The binder covered a small, mostly helical surface on a plant Ptta/En/Spm transposase, where acidic glutamates lie beside leucine, alanine and phenylalanine side chains. It was an antibody Fv, made of heavy chain (HC) and light chain (LC) variable domains.

Target sequence: MFANEIGFTIRNHAPLNVKKWKEVKPEDRTSLIKRITTKYDIDMSLSWVKRYVNKSFGTVFANFRYKLKKHFEQFSTKEEALENKHKDVKTEEEWAFLCTYFFSEDFQVRTRLFVYSFYFCYSCFSNTTLILLIISTFQFAF

Starting design: VH: QVQLVQSGAEVKKPGASVKVSCKAFGYTFTDYYMHWVRQAPGQGLEWVGWIRISKGTIRYAQKFQGRVTMTRDTSISTAYMELSRLRSDDTAVYYCARGLGGKYYTIGSWGQGTMVTVSS VL: DIQMTQSPSSVSASVGDRVTIACQASQYIDTDLNWYQQRPGKAPQLLIYAADTLESGVPSRFSGSGSGTDFTLTINSLQPEDFATYYCQQSFTVRPTFGGGTKLEIK

Computed backbone of the complex, before any changes:
């Protein structure tokens, strides 16, 4: 319910010409969050509410970007991907940025960190710190 | 070695259509994109669109959507651009140009140009 | 679409001079920026692609630089054959676009 509304807001209004949620401009993040907090009359004066809402946006944003990356991976070349923009990306310009990022060495490094943290979790039995590392590295890449 | 040879100059009246041809020599026609770019007298370059020769996939500049059609005939290594409902401001030299291998939206080799004049 | 703005629109220079032409994209285009030379009455020719890579046969007096939104073409020690119009072009999206051109004239 609440996460679905964040997903709708991100798909329809979030800028995608960035590498991750923390690189979205503060004014744009505030605008996106305000769309939800105004609609549901959420009290952002409470610090735990602020943290929860920001974390929820970051998680949903990363999940959306991962879906876009999966679409990108269907194509054998960057140019084929460019010509087949995902339906949930609004502009060719944002899609071109994403394709360039997904093709880049920077993205490959970030995804290797995610894969390595997943490997560590698998090797080290259940560990809350390692689970948080997996989530953190996912959001760093996406 | 790469050579693009275009059809001759055309004079048309407003409302008519024009079809410009571009025959390719010296390379594997189906491995590349073909771009069309126009230049009005004394003006800059304006991208009209491209066609991916192998599949027939197209992209047009928004301004030409609904008026331009790009096709090709791979049996004679020839690309075509047809522009309909011509206006006087469509008067320009129309170039075909091959994309680079591996960098398809970078334009490489150009044809000699075809002057299209639209006048009443 | 991505708008490409060239400056200046024209420049007068002498043989042997160094000339710099600027091109600005309305949005991020990485290094997907190309430069073309058009001599009067001729078709354009590719000079530089990927912002800084010279096409085969282009003299080393031509150089390009930039990334993101701001790019330059530099011609060191102008020659008589360099008096032409120069266009930048982005190839970052499926709808490439040209700058307005810079006419380089002999002083």
């Amino acid at each position: 319910m609440f996460a679905n509304e964040i997903g709708f807001t991100i798909r329809n209004h979030a800028p995608l010409n960035v590498k991750k949620w923390k690189e979205v401009k503060p004014e744009d993040r505030t605008s996106l969050i305000k769309r939800i907090t105004t609609k549901y009359d959420i009290d952002m004066s409470l610090s735990w509410v602020k943290r929860y809402v920001n974390k929820s946006f970051g998680t949903v944003f990363a999940n959306f970007r991962y879906k876009l990356k999966k679409h990108f991976e269907q194509f054998s070349t960057k140019e084929e991907a460019l010509e087949n923009k995902h339906k949930d990306v609004k502009t060719e310009e944002e899609w071109a940025f994403l394709c360039t990022y997904f093709f880049s060495e920077d993205f490959q490094v970030r995804t290797r960190l995610f894969v390595y943290s997943f490997y560590f979790c698998y090797s080290c039995f259940s560990n809350t710190t390692l689970i948080l590392l997996i989530i953190s590295t996912f959001q760093f890449a996406f | 070695q790469v050579q693009l040879v275009q059809s001759g100059a055309e004079v048309k009246k407003p409302g008519a259509s024009v079809k410009v041809s571009c025959k390719a020599f010296g390379y594997t026609f189906t491995d590349y994109y073909m771009h069309w770019v126009r230049q009005a007298p004394g003006q800059g370059l304006e991208w009209v669109g491209w066609i991916r020769i192998s599949k027939g996939t197209i992209r047009y500049a928004q301004k030409f959507q609904g008026r331009v059609t790009m096709t090709r005939d791979t049996s004679i290594s020839t690309a075509y651009m047809e522009l309909s409902r011509l206006r006087s401001d469509d008067t320009a030299v129309y170039y075909c140009a091959r994309g680079l291998g591996g960098k398809y939206y970078t334009i490489g080799s150009w044809g000699q140009g075809t002057m299209v004049t639209v006048s009443s | 679409d991505i708008q490409m703005t060239q400056s200046p629109s024209s420049v007068s220079a002498s043989v042997g001079d160094r000339v710099t032409i600027a091109c600005q994209a309305s949005q991020y285009i990485d290094t997907d920026l190309n430069w073309y030379q058009q001599r009067p009455g001729k078709a354009p020719q590719l000079l530089i692609y990927a912002a800084d890579t010279l096409e085969s046969g282009v003299p080393s007096r031509f150089s390009g630089s930039g990334s993101g939104t701001d790019f330059t073409l530099t011609i060191n020690s102008l020659q008589p054959e360099d008096f032409a119009t120069y266009y930048c072009q982005q190839s970052f999206t499926v709808r490439p676009t040209f700058g307005g051109g810079t006419k380089l004239e002999i002083k």

Every structure and outcome here was computed, and none was measured. Numbering runs sequentially along each chain, and residues without an HC or LC label belong to the target. At the start, the HC loops gathered around target E79, E80 and E83, while the LC mainly covered the stretch from E92 to T100. Each mutant was compared with the baseline, meaning the best design up to that point.

## Mutant 1: HC Y104P

HC Y104P put proline into CDR-H3 in place of a tyrosine that rested against target E79. Basically, the mutation pushed predicted binding upward, and it entered the baseline. The proline kept the contact with E79, and neighboring HC Y105 now reached that glutamate too. Proline restricts the backbone, so it may have steadied a useful loop shape.

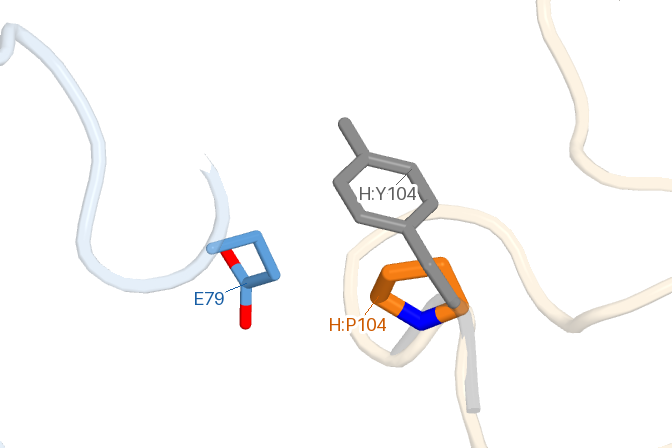
HC Y104P beside target E79, with the old side chain in gray, the new one in orange and the target in blue. In every panel, a dashed line is a polar contact in that particular model; only those that persist from model to model count as bonds in the text.

## Mutant 2: LC V94L

LC V94L lengthened a CDR-L3 valine nestled among target L82, E83 and E92. When assessed, the mutant underperformed the baseline in the prediction and was dropped. Leucine still met E83 and E92 but lost L82, and a new salt bridge from LC R95 to E92 did not make up the difference. The shorter valine probably fitted this spot more closely.

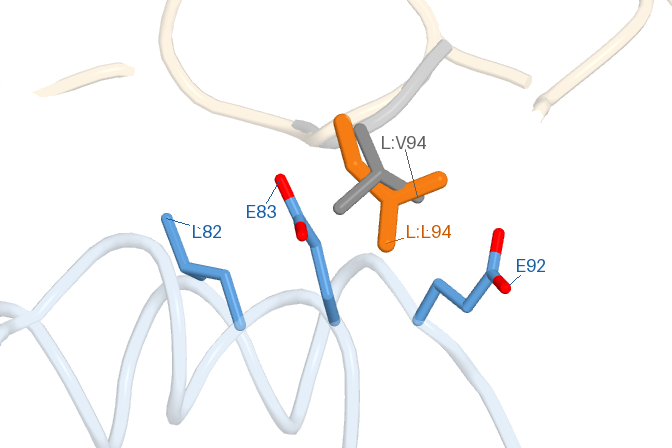
LC V94L with target L82, E83 and E92.

## Mutant 3: CDR-H2 and CDR-L3

HC K55N removed a lysine that formed a salt bridge with target E80. Alongside it, LC F92V shrank the ring lying on A96, F97 and T100, LC T93Q changed a contact with E93, and LC V94E put an acid beside L82, E83 and E92. Had this set been adopted, the target would have been held far more weakly, by the prediction.

No reliable binding arrangement emerged. Lost packing, a lost charge pair and repulsion between glutamates were all plausible causes, but they could not be separated.

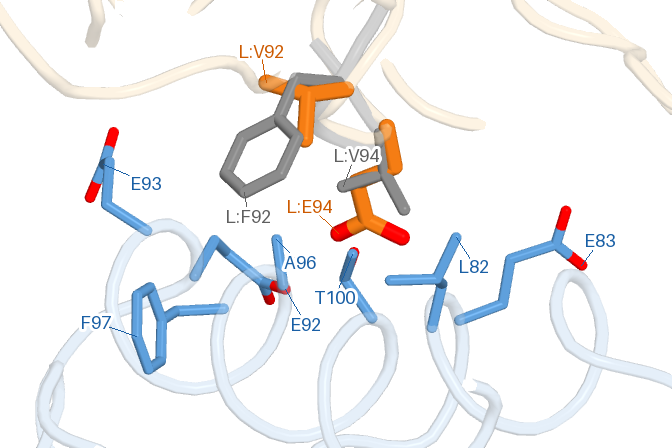
LC F92V and LC V94E laid onto the earlier design's pose, with target L82, E83, E92, E93, A96, F97 and T100.

## Mutant 4: HC Y33G

HC Y33G removed a CDR-H1 side chain that both leaned on target E83 and hydrogen-bonded to it. The variant probably bound far worse, as modelled, and was discarded. It could not be placed on the target with confidence. Glycine offers neither a ring nor a hydroxyl and can loosen a loop, any of which might explain the large cost of this single change.

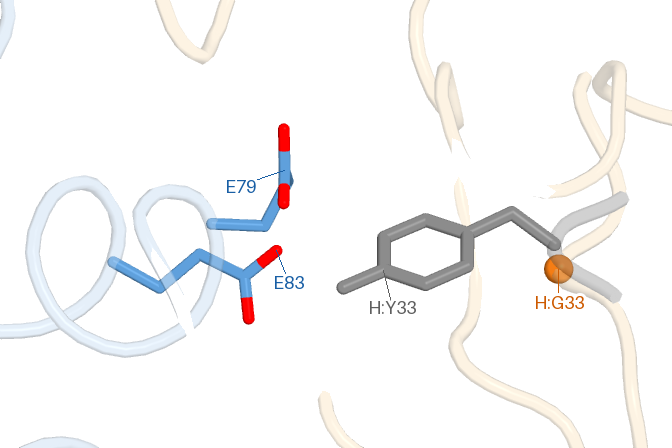
HC Y33G superimposed on the earlier design's pose, near target E79 and E83.

## Mutant 5: CDR-H2, CDR-H3 and CDR-L3

HC W50Y altered a ring against target E83, and HC P104N replaced the proline at E79. LC V94T added a hydroxyl among L82, E83 and E92, while LC R95K exchanged an arginine that only grazed E92. In short, these mutations drove predicted binding sharply downward, and the baseline stood.

The modelled complex was too uncertain to show why. Several of the swaps looked conservative, but small changes in shape and polarity may have added up.

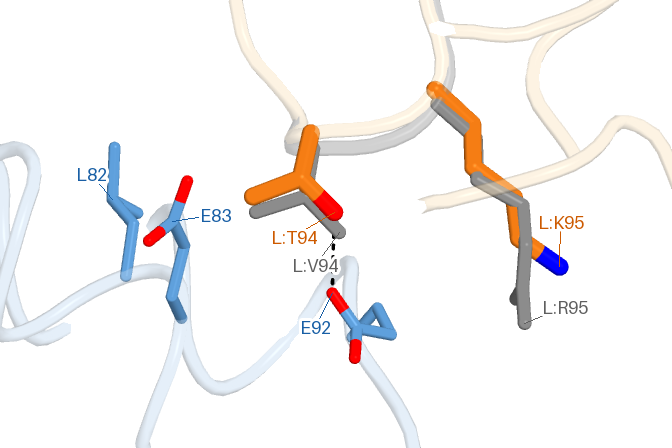
LC V94T and LC R95K with target L82, E83 and E92.

## Mutant 6: HC R52I and LC Q27K

HC R52I took away a CDR-H2 arginine that formed salt bridges with target E80 and E83, and LC Q27K replaced a CDR-L1 glutamine touching E93. On assessment, the pair fell far short of the baseline in predicted binding and was rejected. No dependable pose was found. Losing a positive partner for the glutamates was a likely cause, although the new lysine could also have contributed.

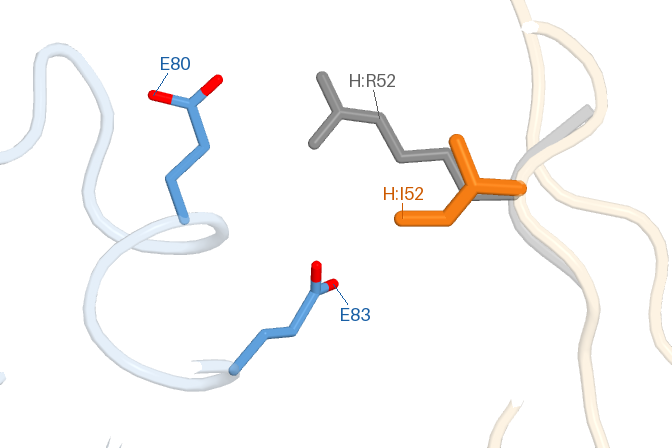
HC R52I laid onto the earlier design's pose, with target E80 and E83.

## Mutant 7: HC G102N and LC T53N

HC G102N added a side chain where CDR-H3 just brushed target E79, and LC T53N changed a CDR-L2 residue with no consistent target contact. With these mutations adopted, the target was expected to be held more tightly, so they joined the baseline. Neither asparagine made a new contact, leaving the gain unexplained.

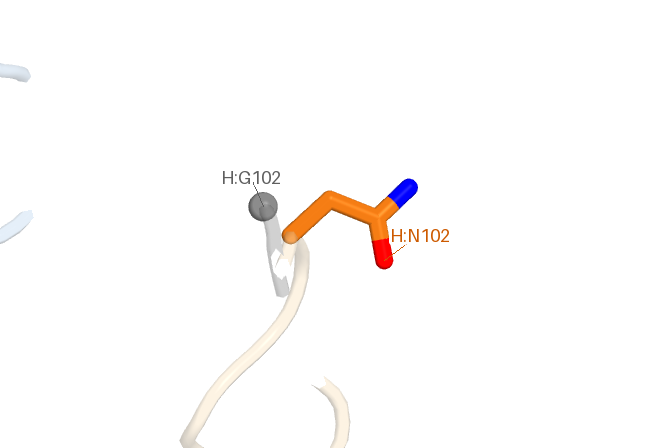
HC G102N, with no target residue near enough to be drawn.

## Mutant 8: CDR-H2, CDR-L1 and CDR-L2

HC R59W replaced an arginine hydrogen-bonded to the backbone of target E83, and LC Q27Y replaced the glutamine at E93. LC D52S and LC N53T lay off the interface, the latter restoring the original threonine. This variant probably bound better, according to the prediction, and became the baseline.

The tryptophan lay against E83, and the tyrosine spanned N17, E93 and E94. Elsewhere, HC Y105 picked up L82 while LC D30 eased away from T100. Broader aromatic packing may have helped, but no single mutation could take the credit.

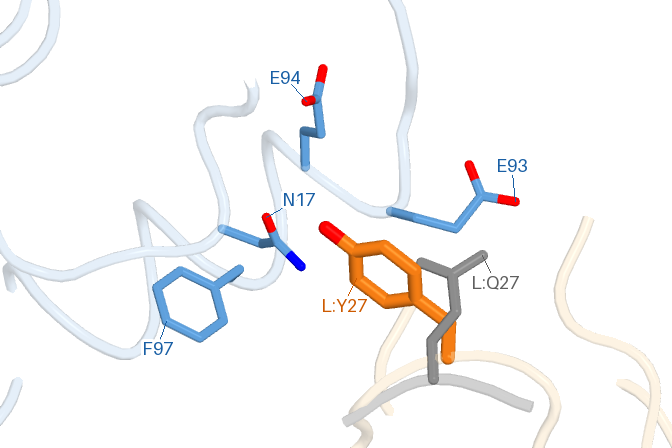
LC Q27Y with target N17, E93, E94 and F97.

## Mutant 9: LC F92E

LC F92E substituted glutamate for the CDR-L3 phenylalanine covering target A96, F97 and T100. Put simply, it sent predicted binding steeply downward and was not kept. The binder no longer had a well-defined position. A charged group was probably a poor partner for this largely nonpolar patch, especially with target E93 nearby.

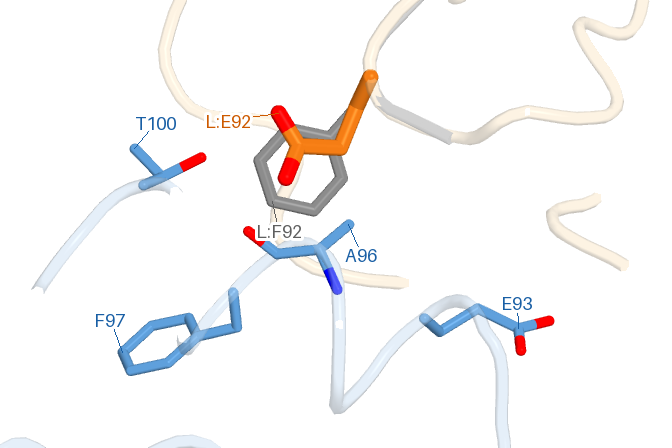
LC F92E overlaid on the earlier design's pose, with target E93, A96, F97 and T100.

## Mutant 10: HC W50, HC Y105 and the LC rim

HC W50Y changed the tryptophan at target E83, and HC Y105Q replaced a tyrosine that touched L82 and hydrogen-bonded to E83. LC D30I and LC R95Y altered residues in marginal contact with T100 and E92, respectively. Once assessed, the mutant trailed the baseline by a wide predicted margin and was set aside.

Its pose was too doubtful to interpret. Changing two rings around E83 may have disrupted packing there, though the LC mutations could not be ruled out.

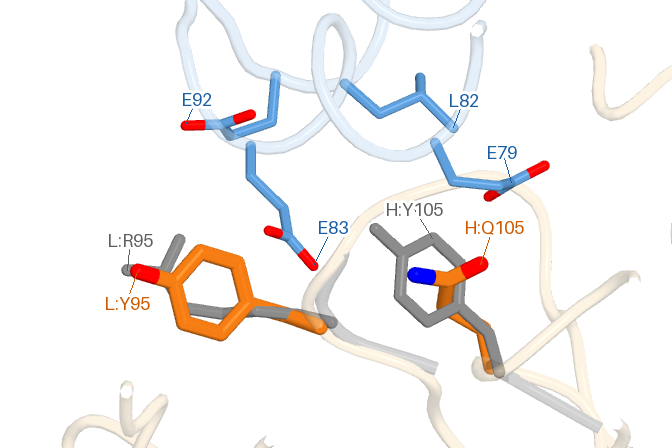
HC Y105Q and LC R95Y with target E79, L82, E83 and E92.

## Mutant 11: Branched side chains

HC Y105V replaced the tyrosine at target L82 and E83. Isoleucines came in through LC Y27I at N17, E93 and E94, LC F92I at A96, F97 and T100, and LC T93I at E93. Had they been kept, these mutations would have left a far weaker predicted hold on the target.

No trustworthy complex resulted. Branched aliphatic groups are hydrophobic, but they may have lacked the reach and flat faces of the rings that were lost.

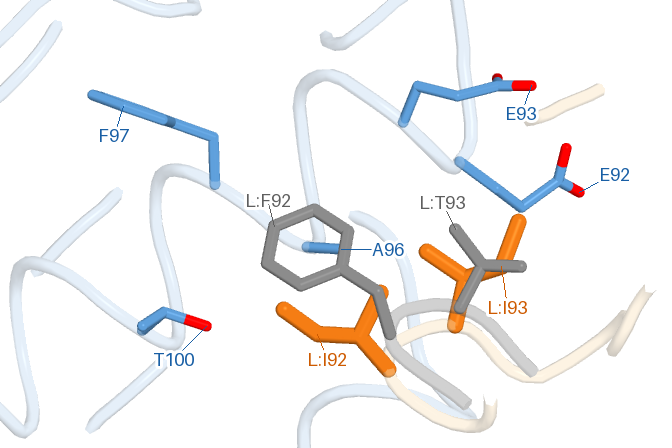
LC F92I and LC T93I with target E92, E93, A96, F97 and T100.

## Mutant 12: Ring swaps and an aspartate

HC P104D placed an acid next to target E79, and HC Y105F removed the hydroxyl bonded to E83. LC Y28F trimmed the tyrosine on F97, while LC F92W enlarged the ring over A96, F97 and T100. The variant was predicted to bind much worse, so the baseline stayed.

Both new LC rings kept their partners. HC F105 retained L82 without the hydrogen bond, and HC D104 scarcely reached E79. HC W59 lost E83 and LC Y27 lost E94, although HC R52 gained a salt bridge to E83. Repulsion between the aspartate and E79 was one plausible contributor.

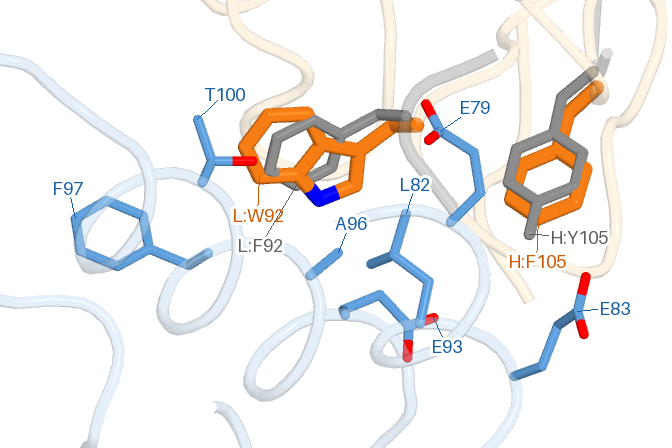
LC F92W and HC Y105F with target E79, L82, E83, E93, A96, F97 and T100.

## Mutant 13: HC Y105K and LC R95E

HC Y105K put lysine in place of the tyrosine at target L82 and E83, and LC R95E reversed a charge at the edge of E92. Basically, the pair pushed computed binding far downward and was abandoned.

The lysine formed salt bridges with E79 and E83, but the binder shifted, and the new glutamate found no stable partner. LC Y27 let go of E94, LC F92 of T100, and LC V94 of L82. Repulsion near E92 may have displaced the LC, though neither mutation was tested alone.

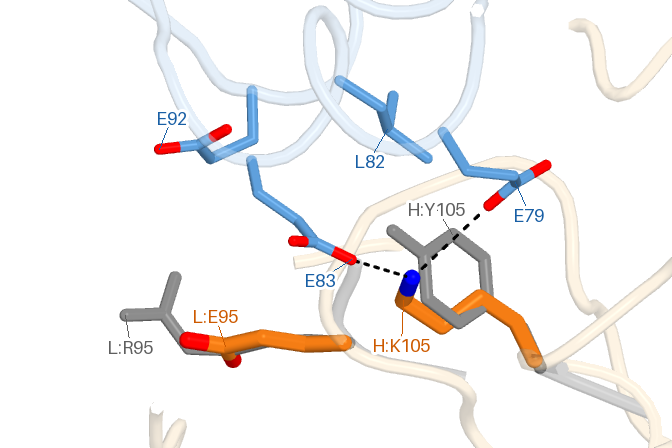
HC Y105K and LC R95E with target E79, L82, E83 and E92.

## Mutant 14: HC P104Y and LC Y27Q

HC P104Y and LC Y27Q restored starting residues, replacing the proline at target E79 and the tyrosine across N17, E93 and E94. When assessed, this binder underperformed the baseline in the prediction, and neither reversal was retained.

HC Y104 still met E79, LC Q27 reached only E93, and LC D30 returned to T100. The result agreed with the earlier preference for proline, while the share due to the LC change remained unknown.

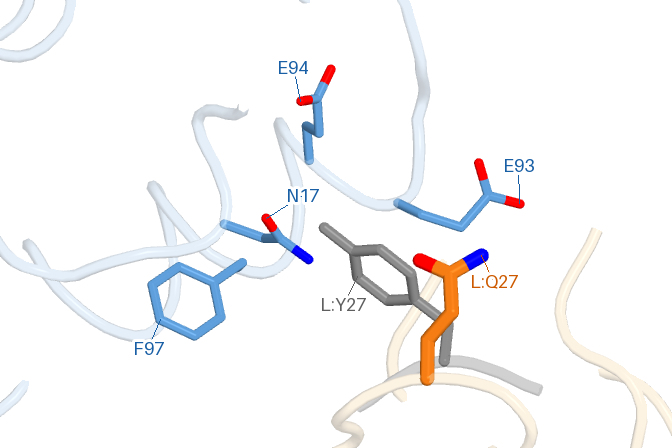
LC Y27Q with target N17, E93, E94 and F97.

## Mutant 15: HC N102K and HC Y105R

HC N102K added positive charge where CDR-H3 skimmed target E79, and HC Y105R added more in place of the tyrosine at L82 and E83. Were both adopted, the target would be held about equally tightly, by the prediction, so the baseline was left alone.

The lysine stayed peripheral, while the arginine traded the tyrosine's contacts for a salt bridge with E79. That pairing may have offset the loss, suggesting that the tyrosine's hydrogen bond was replaceable.

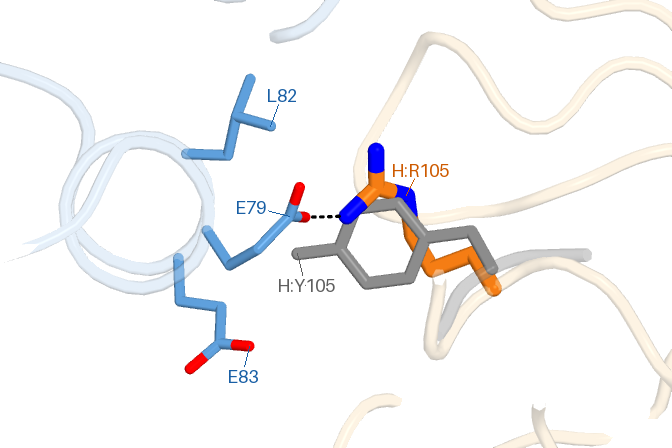
HC Y105R with target E79, L82 and E83.

## Mutant 16: Moving positive charge

HC R52S removed the arginine paired with target E80, and HC T57V changed a residue on the fringe of E83. LC Y28R replaced the ring on F97, and LC T93K the threonine against E93. As modelled, this variant probably bound far worse, and it was dropped.

Its placement on the target was unresolved. Extra positive charge on the LC apparently could not make up for the other changes, perhaps because both a salt bridge and aromatic packing had been given up.

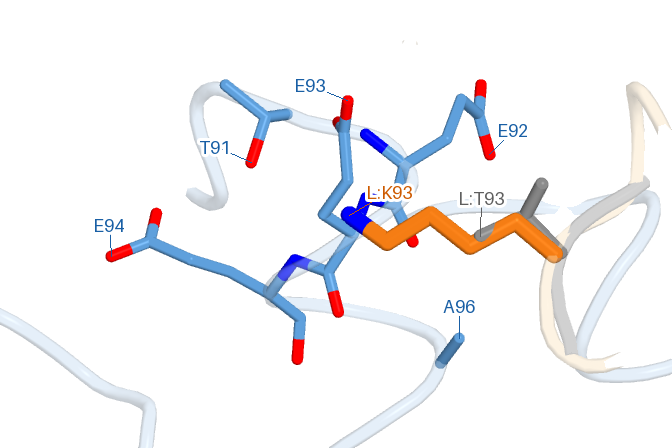
LC T93K laid onto the earlier design's pose, with target T91, E92, E93, E94 and A96.

## Mutant 17: LC Y27H

LC Y27H put a smaller ring where tyrosine spanned target N17, E93 and E94. Essentially, it moved predicted binding nowhere, and the tyrosine stayed. Histidine touched only E93, while LC D30 regained T100. The wider reach to N17 and E94 therefore seemed either dispensable or easily compensated.

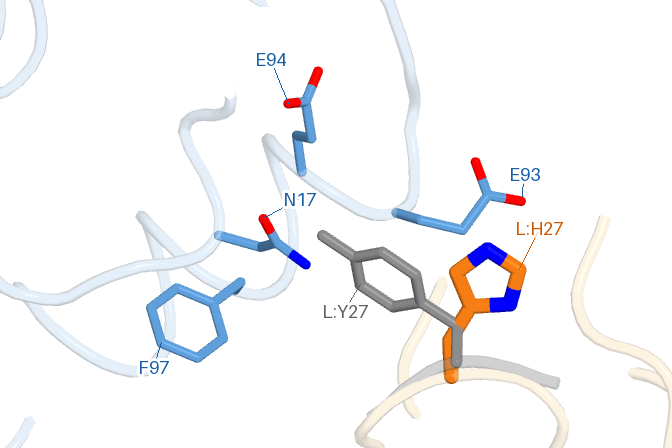
LC Y27H with target N17, E93, E94 and F97.

## What the predictions favored

The best design overall was mutant 8, which differed from the start by HC R59W, HC G102N, HC Y104P, LC Q27Y and LC D52S. Its predicted binding was far better than that of the starting design, and its interface was modelled with moderate confidence.

Final design: VH: QVQLVQSGAEVKKPGASVKVSCKAFGYTFTDYYMHWVRQAPGQGLEWVGWIRISKGTIWYAQKFQGRVTMTRDTSISTAYMELSRLRSDDTAVYYCARGLGNKPYTIGSWGQGTMVTVSS VL: DIQMTQSPSSVSASVGDRVTIACQASYYIDTDLNWYQQRPGKAPQLLIYAASTLESGVPSRFSGSGSGTDFTLTINSLQPEDFATYYCQQSFTVRPTFGGGTKLEIK

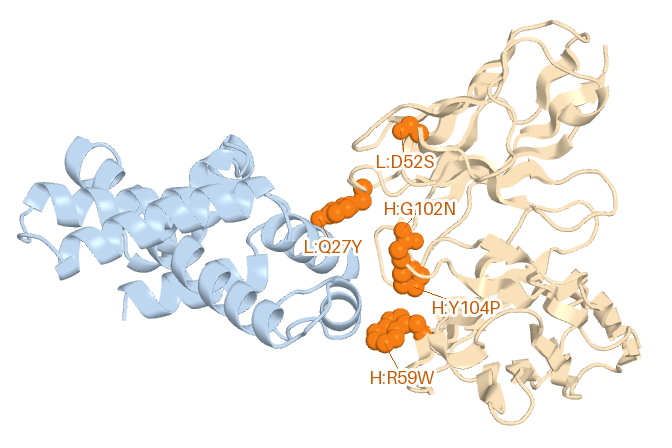
The whole final complex, with the target in pale blue, the binder in pale orange and side chains that differ from the start as orange spheres.

Around target E83, the predictions favored a collar of aromatic side chains: HC Y33, HC W50, HC W59 and HC Y105, with the tyrosines supplying hydrogen bonds. The evidence was clearest for HC Y33, which was tested alone, whereas HC Y105 could give way to arginine in the company of HC N102K. Next to this collar, the best design kept positive HC R52 and HC K55 facing E80, and HC P104 was preferred over tyrosine against E79.

On the other side, the predictions favored the nonpolar ring of LC F92 over A96, F97 and T100, and compact LC V94 among L82, E83 and E92. LC Y28 added a ring against F97, though it was never changed alone, and LC Y27 could be swapped for histidine beside E93.

The clearest things to avoid were stripping the side chain from HC Y33, making LC F92 acidic and lengthening LC V94 to leucine. Combinations that removed HC R52 or put new acids near the target's glutamates also fared poorly. Acidic as this surface was, added positive charge brought no predicted gain in the combinations tried, and the favored binder paired well-placed basic residues with close aromatic and hydrophobic packing.